# Designing a minibinder against a Chloroflexota peroxiredoxin

The target is a peroxiredoxin from Chloroflexota.

Target sequence: MPLQVGNRIPEFSFFDSNHKERNSKEFIGTKTLFAFFPGAFTDVCTDELCQIDNMMNRFNDSGVKVVGISSDSPFVLNAWATQNGISYDLISDYNLDCIDAFGVSFTGLAGLSNYRSSNRAVFVADQDGILVYSWMGEHPGIIPDYDSILNHI

Starting binder: NPPDAYELSPEAAIRLLEQLAEAILPATDPETAEHLIEHFLRFFRPYRESDDPEVRAAAERHFREILERYPDNPLLRAVAAEQ

Folding the sequences together gives this model.
């Protein structure tokens, strides 16, 4: 079950796409949008990828820190981001600890019966680490309405 | 009812394989190449048995390209030996 509005973000450690270990405590003090996605290279339409990147930049420009999260290794995320010009911060949750703590794991991506990854989900935490927005798609193919999210937070 | 699984269309599966190959073939960092090859093989194994002949053909084509680029890679050699 995904975390709900009013819950505190869990404490977790993660690797960024440059293979640096960091900790979720860095998100305290800044409103942060956590965008969970099923994985690098699974966004198969260039237009969708472009739209998502543009929306993430609009969140950053409005003073909301944006992080994208998947279970890909830091190497895969770095290669994907470089190939596709992804400009927002990416988190490797390769051990699924963050994904499980937020309650957004998905099984069966791309028809791979036992393959665990992230569902598509969006959370926004205020500067105290308290969730003020919580959404998870029915499945990883459901794209959030980022315009609506931007206008409400 | 939410599905237990999410399947890619044949076109999406082919593009996924193609994008991974496009990342793998020019890669120069050995650790990056190793992780990308492992990621490719995760999808290659079921997709070579796909009901869609175009998905099967794309999987086989990209596997051969990657194997030619990395002929000594142990995972690729092991998969090649299976057929």
């Amino acid at each position: 079950m995904p975390l709900q509005v009013g819950n505190r973000i869990p404490e977790f450690s993660f690797f960024d796409s440059n293979h640096k270990e960091r900790n979720s405590k860095e998100f305290i003090g800044t409103k942060t949008l956590f965008a969970f996605f099923p994985g690098a290279f699974t966004d198969v339409c260039t237009d969708e990828l472009c739209q998502i990147d543009n929306m993430m930049n609009r969140f950053n420009d409005s003073g909301v820190k944006v992080v994208g999260i998947s279970s890909d290794s830091p190497f895969v995320l770095n290669a994907w981001a470089t190939q596709n010009g992804i400009s927002y911060d990416l988190i490797s949750d390769y051990n699924l600890d963050c994904i499980d703590a937020f309650g957004v794991s998905f099984t069966g991506l791309a028809g791979l019966s036992n393959y665990r990854s992230s569902n598509r989900a969006v959370f926004v935490a205020d500067q105290d680490g308290i969730l003020v927005y919580s959404w998870m798609g029915e499945h990883p193919g459901i794209i959030p309405d980022y315009d609506s999210i931007l206008n409400h937070i | 009812n939410p599905p237990d699984a999410y399947e890619l269309s044949p076109e999406a599966a082919i593009r996924l394989l193609e994008q991974l190959a496009e990342a793998i073939l020019p890669a120069t960092d050995p650790e990056t190449a190793e992780h990308l090859i492992e990621h490719f093989l995760r999808f290659f194994r079921p997709y070579r048995e796909s009901d869609d002949p175009e998905v099967r053909a794309a999987a086989e084509r990209h596997f051969r390209e990657i194997l030619e680029r990395y002929p000594d890679n142990p995972l690729l050699r092991a998969v090649a030996a299976e057929q």

All structures and outcomes here are computed predictions, and none has been measured.

## Round 1: Y6M and D29E

The Y6M/D29E variant is predicted to reduce affinity sharply, and cannot be reliably placed on the target. Binder Y6, in the N-terminal loop, lies against target F106, H139, P140 and G141, while its backbone hydrogen-bonds to G108, A110 and G111. Binder D29 has no steady contact. Losing the broad aromatic ring is the likelier cause, though neither swap is isolated.

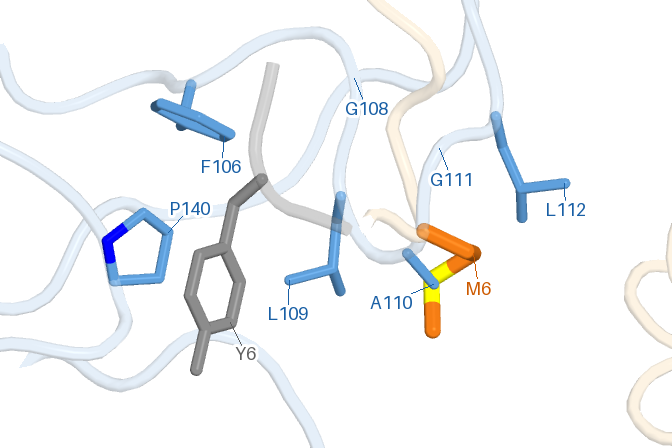
Y6M laid onto the earlier pose near target F106 and P140, with the old side chain gray, the new one orange and target residues blue. Each close-up shows one of several predicted models, with close polar atoms joined by dashes; the text goes by what most predictions agree on, which may be fewer bonds.

## Round 2: L16A and L20F

Within the binder, L16A with L20F greatly decreases predicted affinity, leaving no dependable pose. In helix 1, L16 rests on target T42 and L20 on target F41. Alanine may leave a gap, or phenylalanine may crowd the neighboring ring.

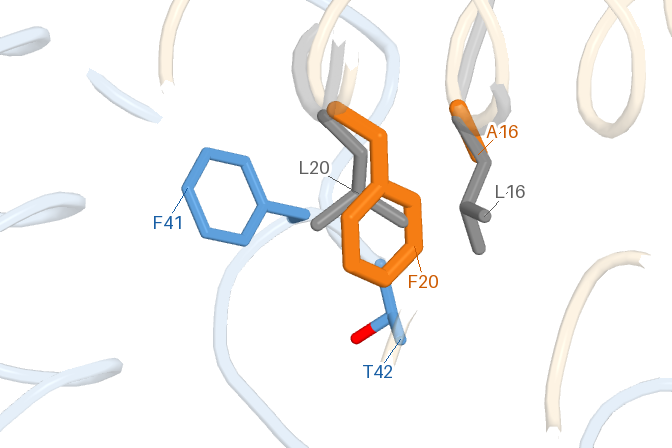
L16A and L20F laid onto the earlier pose beside target F41 and T42.

## Round 3: P26A

With P26A, the binder is predicted to underperform the running best by far, and its placement becomes uncertain. This loop proline has no steady target contact, so contacts offer no explanation. Its rigid ring may help shape the turn between helices.

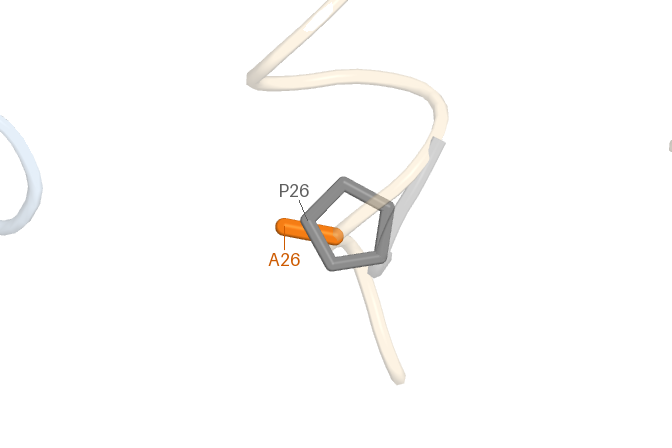
P26A laid onto the earlier pose, with no target residue close enough to draw.

## Round 4: A5V

The binder bearing A5V is predicted to engage the target more tightly than the running best does. Both side chains touch target G108, and valine's extra methyl groups may cover this loop better. The gain comes despite binder R15 losing its hydrogen bond to the backbone of target V44. A5V is carried forward.

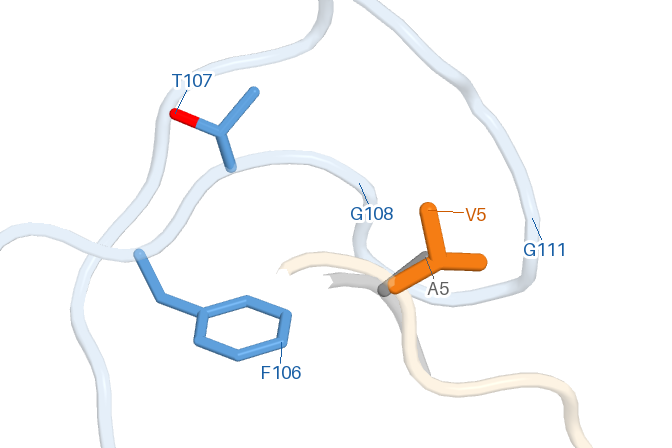
A5V near target F106, T107, G108 and G111.

## Round 5: E22Q

The E22Q variant is predicted to be strongly affinity-reducing, with no trustworthy pose. Binder E22, in helix 1, only grazes target Q83. The swap removes a charge while keeping the size, and such a faint contact does not explain the result.

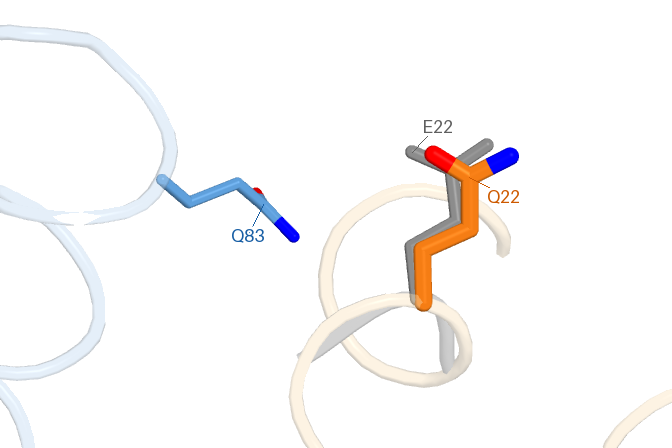
E22Q laid onto the earlier pose beside target Q83.

## Round 6: D4G and E31D

Together, D4G and E31D leave predicted affinity about the same, and neither is kept. Binder position 4 only brushes the target around T107 and G108, with or without a side chain. In helix 2, the shorter D31 still reaches target F75. Binder R15 loses touch with target V44 at no evident cost.

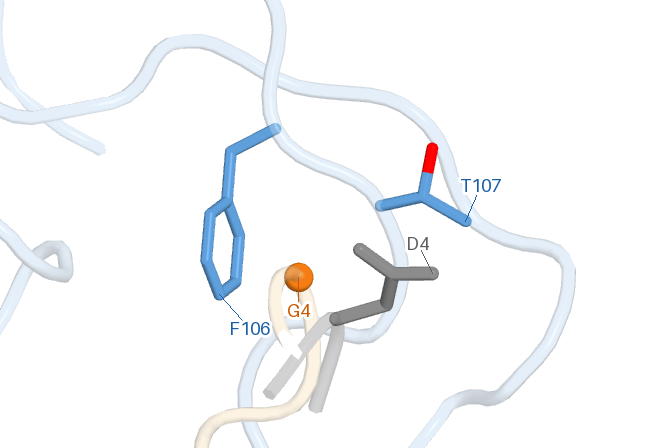
D4G near target F106 and T107.

## Round 7: R42Y and F43I

With R42Y and F43I, the binder is predicted to fall far short of the running best, and no convincing pose emerges. In helix 2, R42 lies along target Y115, while F43 covers target A110 and L112. Isoleucine may fill that nonpolar patch poorly, or tyrosine may lack arginine's flexible reach.

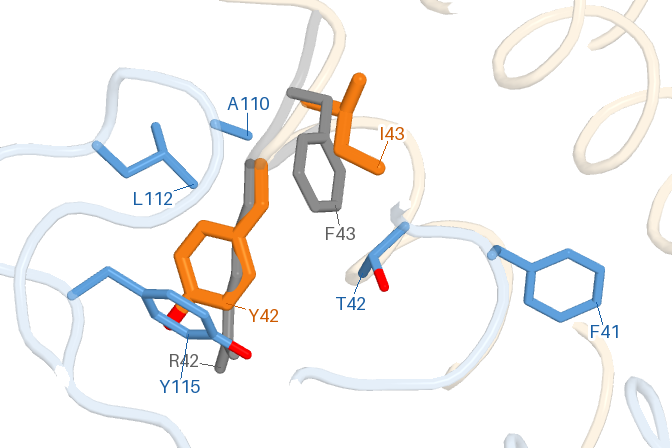
R42Y and F43I near target A110, L112 and Y115.

## Round 8: E7D and L20F

The binder bearing E7D and L20F is predicted to engage the target far less tightly, again without a settled pose. Binder E7 only skims target A110 and G111, whereas L20 sits against target F41. Both pairs containing L20F fare badly, which suggests crowding by the ring without proving it.

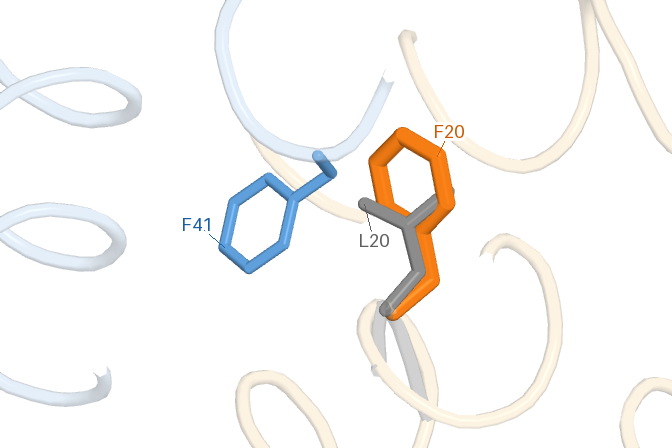
L20F laid onto the earlier pose beside target F41.

## Round 9: L8I and E22K

The L8I/E22K variant is predicted to enhance affinity, and becomes the running best. Binder I8 keeps leucine's contact with target A110. K22 now rests against target Q83, which also gains hydrogen bonds to binder Q19 and the backbone of binder A23. Lysine's long chain may help seat helix 1 here, though the swaps share the credit.

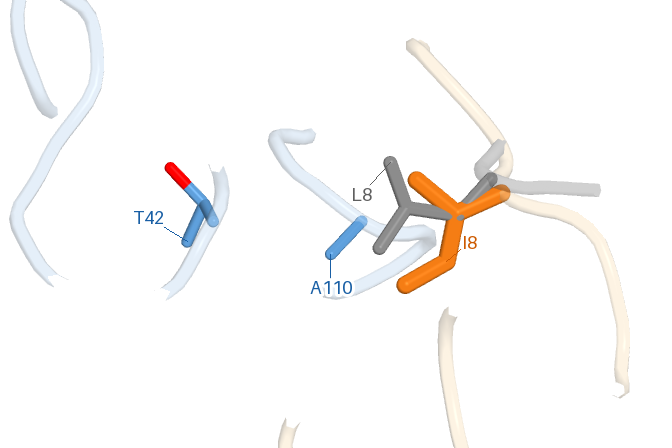
L8I near target T42 and A110.

## Round 10: V5F and R42K

Within the binder, V5F with R42K sharply decreases predicted affinity. V5 touches target G108 and G111, but F5 keeps only G108. Likewise, K42 retains target Y115 but loses arginine's contact with L112. A ring may be too bulky for the glycine-rich loop, or lysine's tip too narrow to cover both residues.

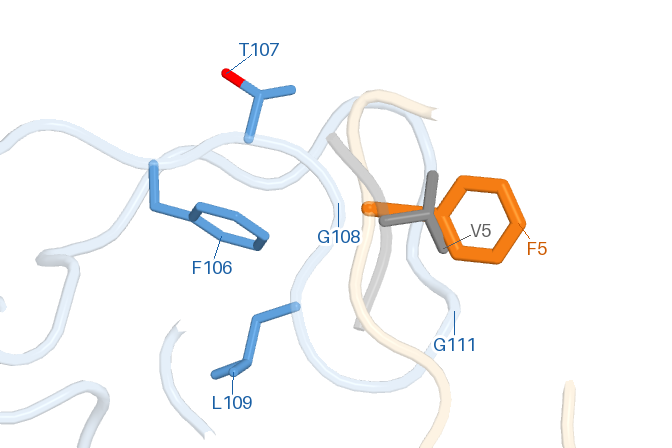
V5F beside target G108, L109 and G111.

## Round 11: K22Y and L36S

With K22Y and L36S, the binder is predicted to trail the running best badly, and its position is unresolved. Binder L36, in helix 2, nestles among target F41, V76 and A79, a greasy patch that small, polar serine should suit poorly. Replacing K22, which leans on target Q83, may also contribute.

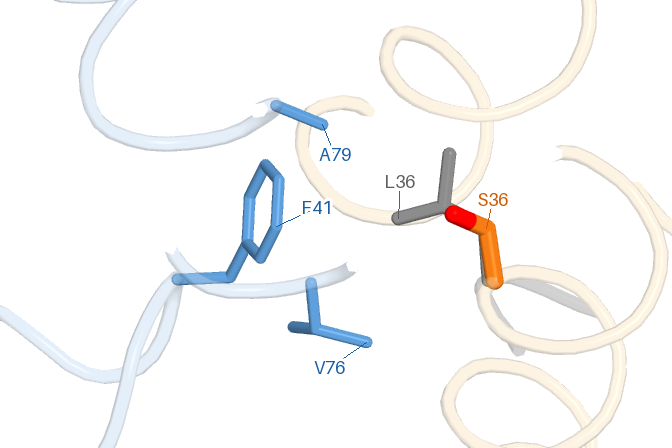
L36S laid onto the earlier pose among target F41, V76 and A79.

## Round 12: Q19G

The binder bearing Q19G is predicted to engage the target about as tightly as the running best, which stays unchanged. Glycine loses the side-chain hydrogen bond to target Q83 but keeps the backbone one. Binder A23 also lets go of target F41 and Q83, and binder H35 loses its hydrogen bond to target S73. These contacts appear individually less important than they look.

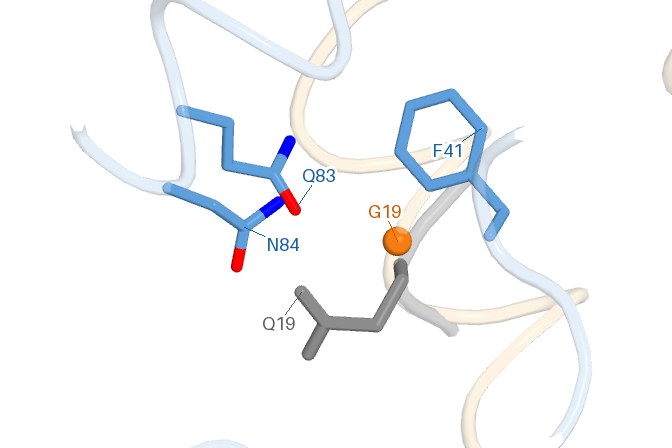
Q19G near target F41, Q83 and N84.

## Round 13: I8V and R15Y

The I8V/R15Y variant is predicted to reduce affinity greatly. Binder V8 still touches target A110, while position 15 trades a hydrogen bond to target T46 for contact with V44. Binder V5 loses target G108, and binder Y6 gains contact with L109 but loses its backbone bonds to G108 and A110. That loosened pairing plausibly explains the drop, whichever swap causes it.

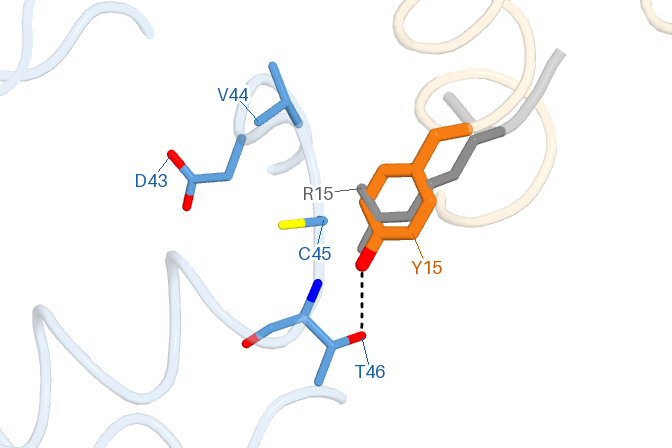
R15Y near target D43, V44, C45 and T46.

## Round 14: L20V and H39Y

Together, L20V and H39Y increase predicted affinity, and both are carried forward. Binder V20 still meets target F41. In helix 2, H39 touches target V76, whereas the longer Y39 also reaches F41 and hydrogen-bonds to the backbone of A40. Binder R42 gains a hydrogen bond to target Y115, although binder V5 leaves G108. Tyrosine's ring and hydroxyl seem well matched here, but the smaller valine may help too.

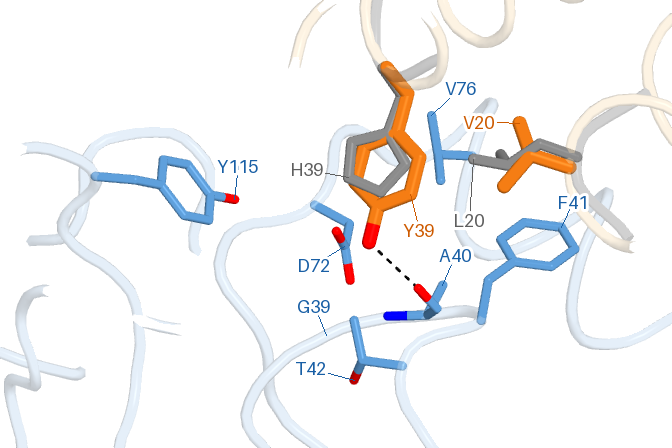
H39Y and L20V near target A40, F41 and V76.

## Round 15: Q19G

With Q19G in this new background, the binder is predicted to perform like the running best, and the swap is not kept. Its backbone bond to target Q83 survives while its side-chain contacts with F41 and Q83 vanish. Binder A23 loses those same partners, and binder Y47 its bond to target A110. New contacts from binder L16 to target F41 and binder Y39 to target A40 may compensate.

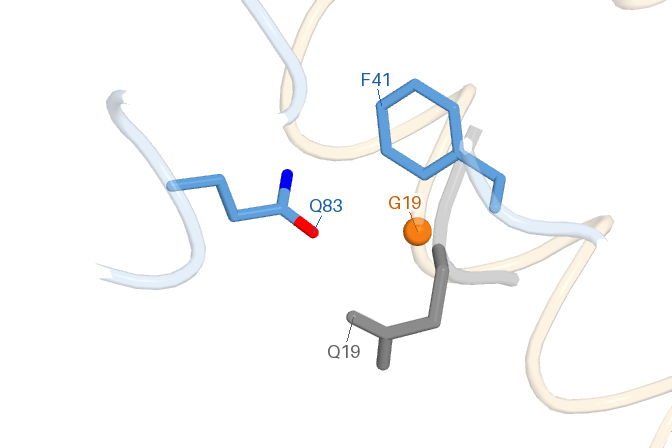
Q19G near target F41 and Q83.

## Round 16: L17A

The binder bearing L17A is predicted to engage the target less tightly than the running best, even though binder L16 gains contact with target F41. Neither residue at position 17 steadily touches the target, so leucine may instead support helix 1 within the binder's fold.

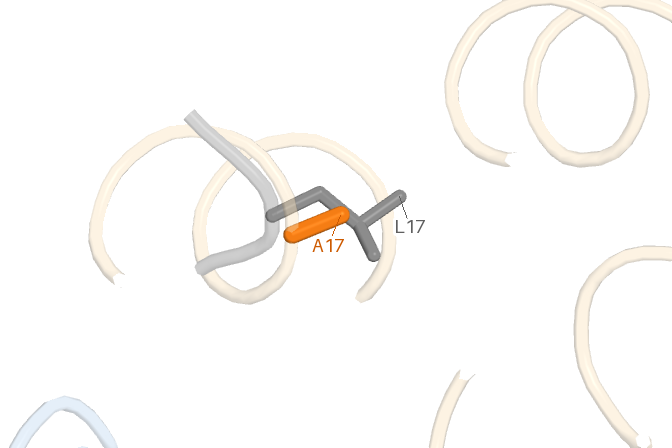
L17A, with no target residue close enough to draw.

## The best design

The best design comes from round 14 and carries A5V, L8I, L20V, E22K and H39Y. It is predicted to bind far better than the start, with a confidently modelled interface.

Final binder: NPPDVYEISPEAAIRLLEQVAKAILPATDPETAEHLIEYFLRFFRPYRESDDPEVRAAAERHFREILERYPDNPLLRAVAAEQ

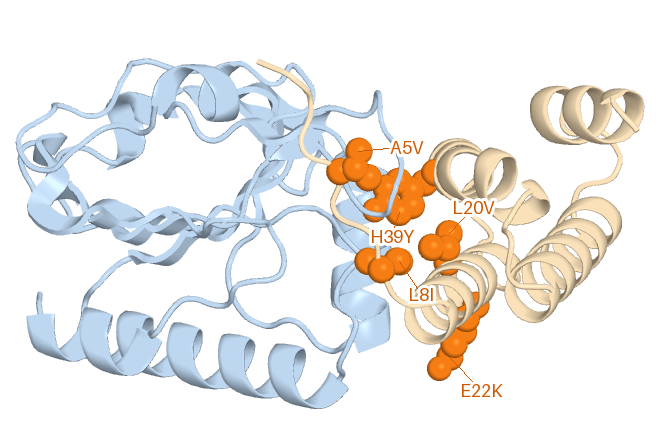
The final complex, with the target pale blue, the binder pale orange and side chains that differ from the start as orange spheres.

## What this target wants

The predictions favor nonpolar cover around target F41, V76 and A79: leucine at binder position 36, a modest aliphatic residue at 20, and tyrosine at 39, which also bonds to the target backbone. Binder L16 covers neighboring target T42.

Along target residues 106 to 115, they favor the backbone pairing of binder Y6, flanked by valine at 5 and isoleucine at 8, with arginine at 42 and phenylalanine at 43 over target L112. Lysine at binder position 22 appears to suit target Q83, while the side chains at 4 and 19 seem dispensable.

The predictions argue against P26A, L17A and E22Q, although those positions have little or no target contact. They also discourage new aromatic rings at binder positions 5, 15, 20, 22 and 42, serine at 36, and replacing Y6 or F43, though that evidence comes only from paired swaps.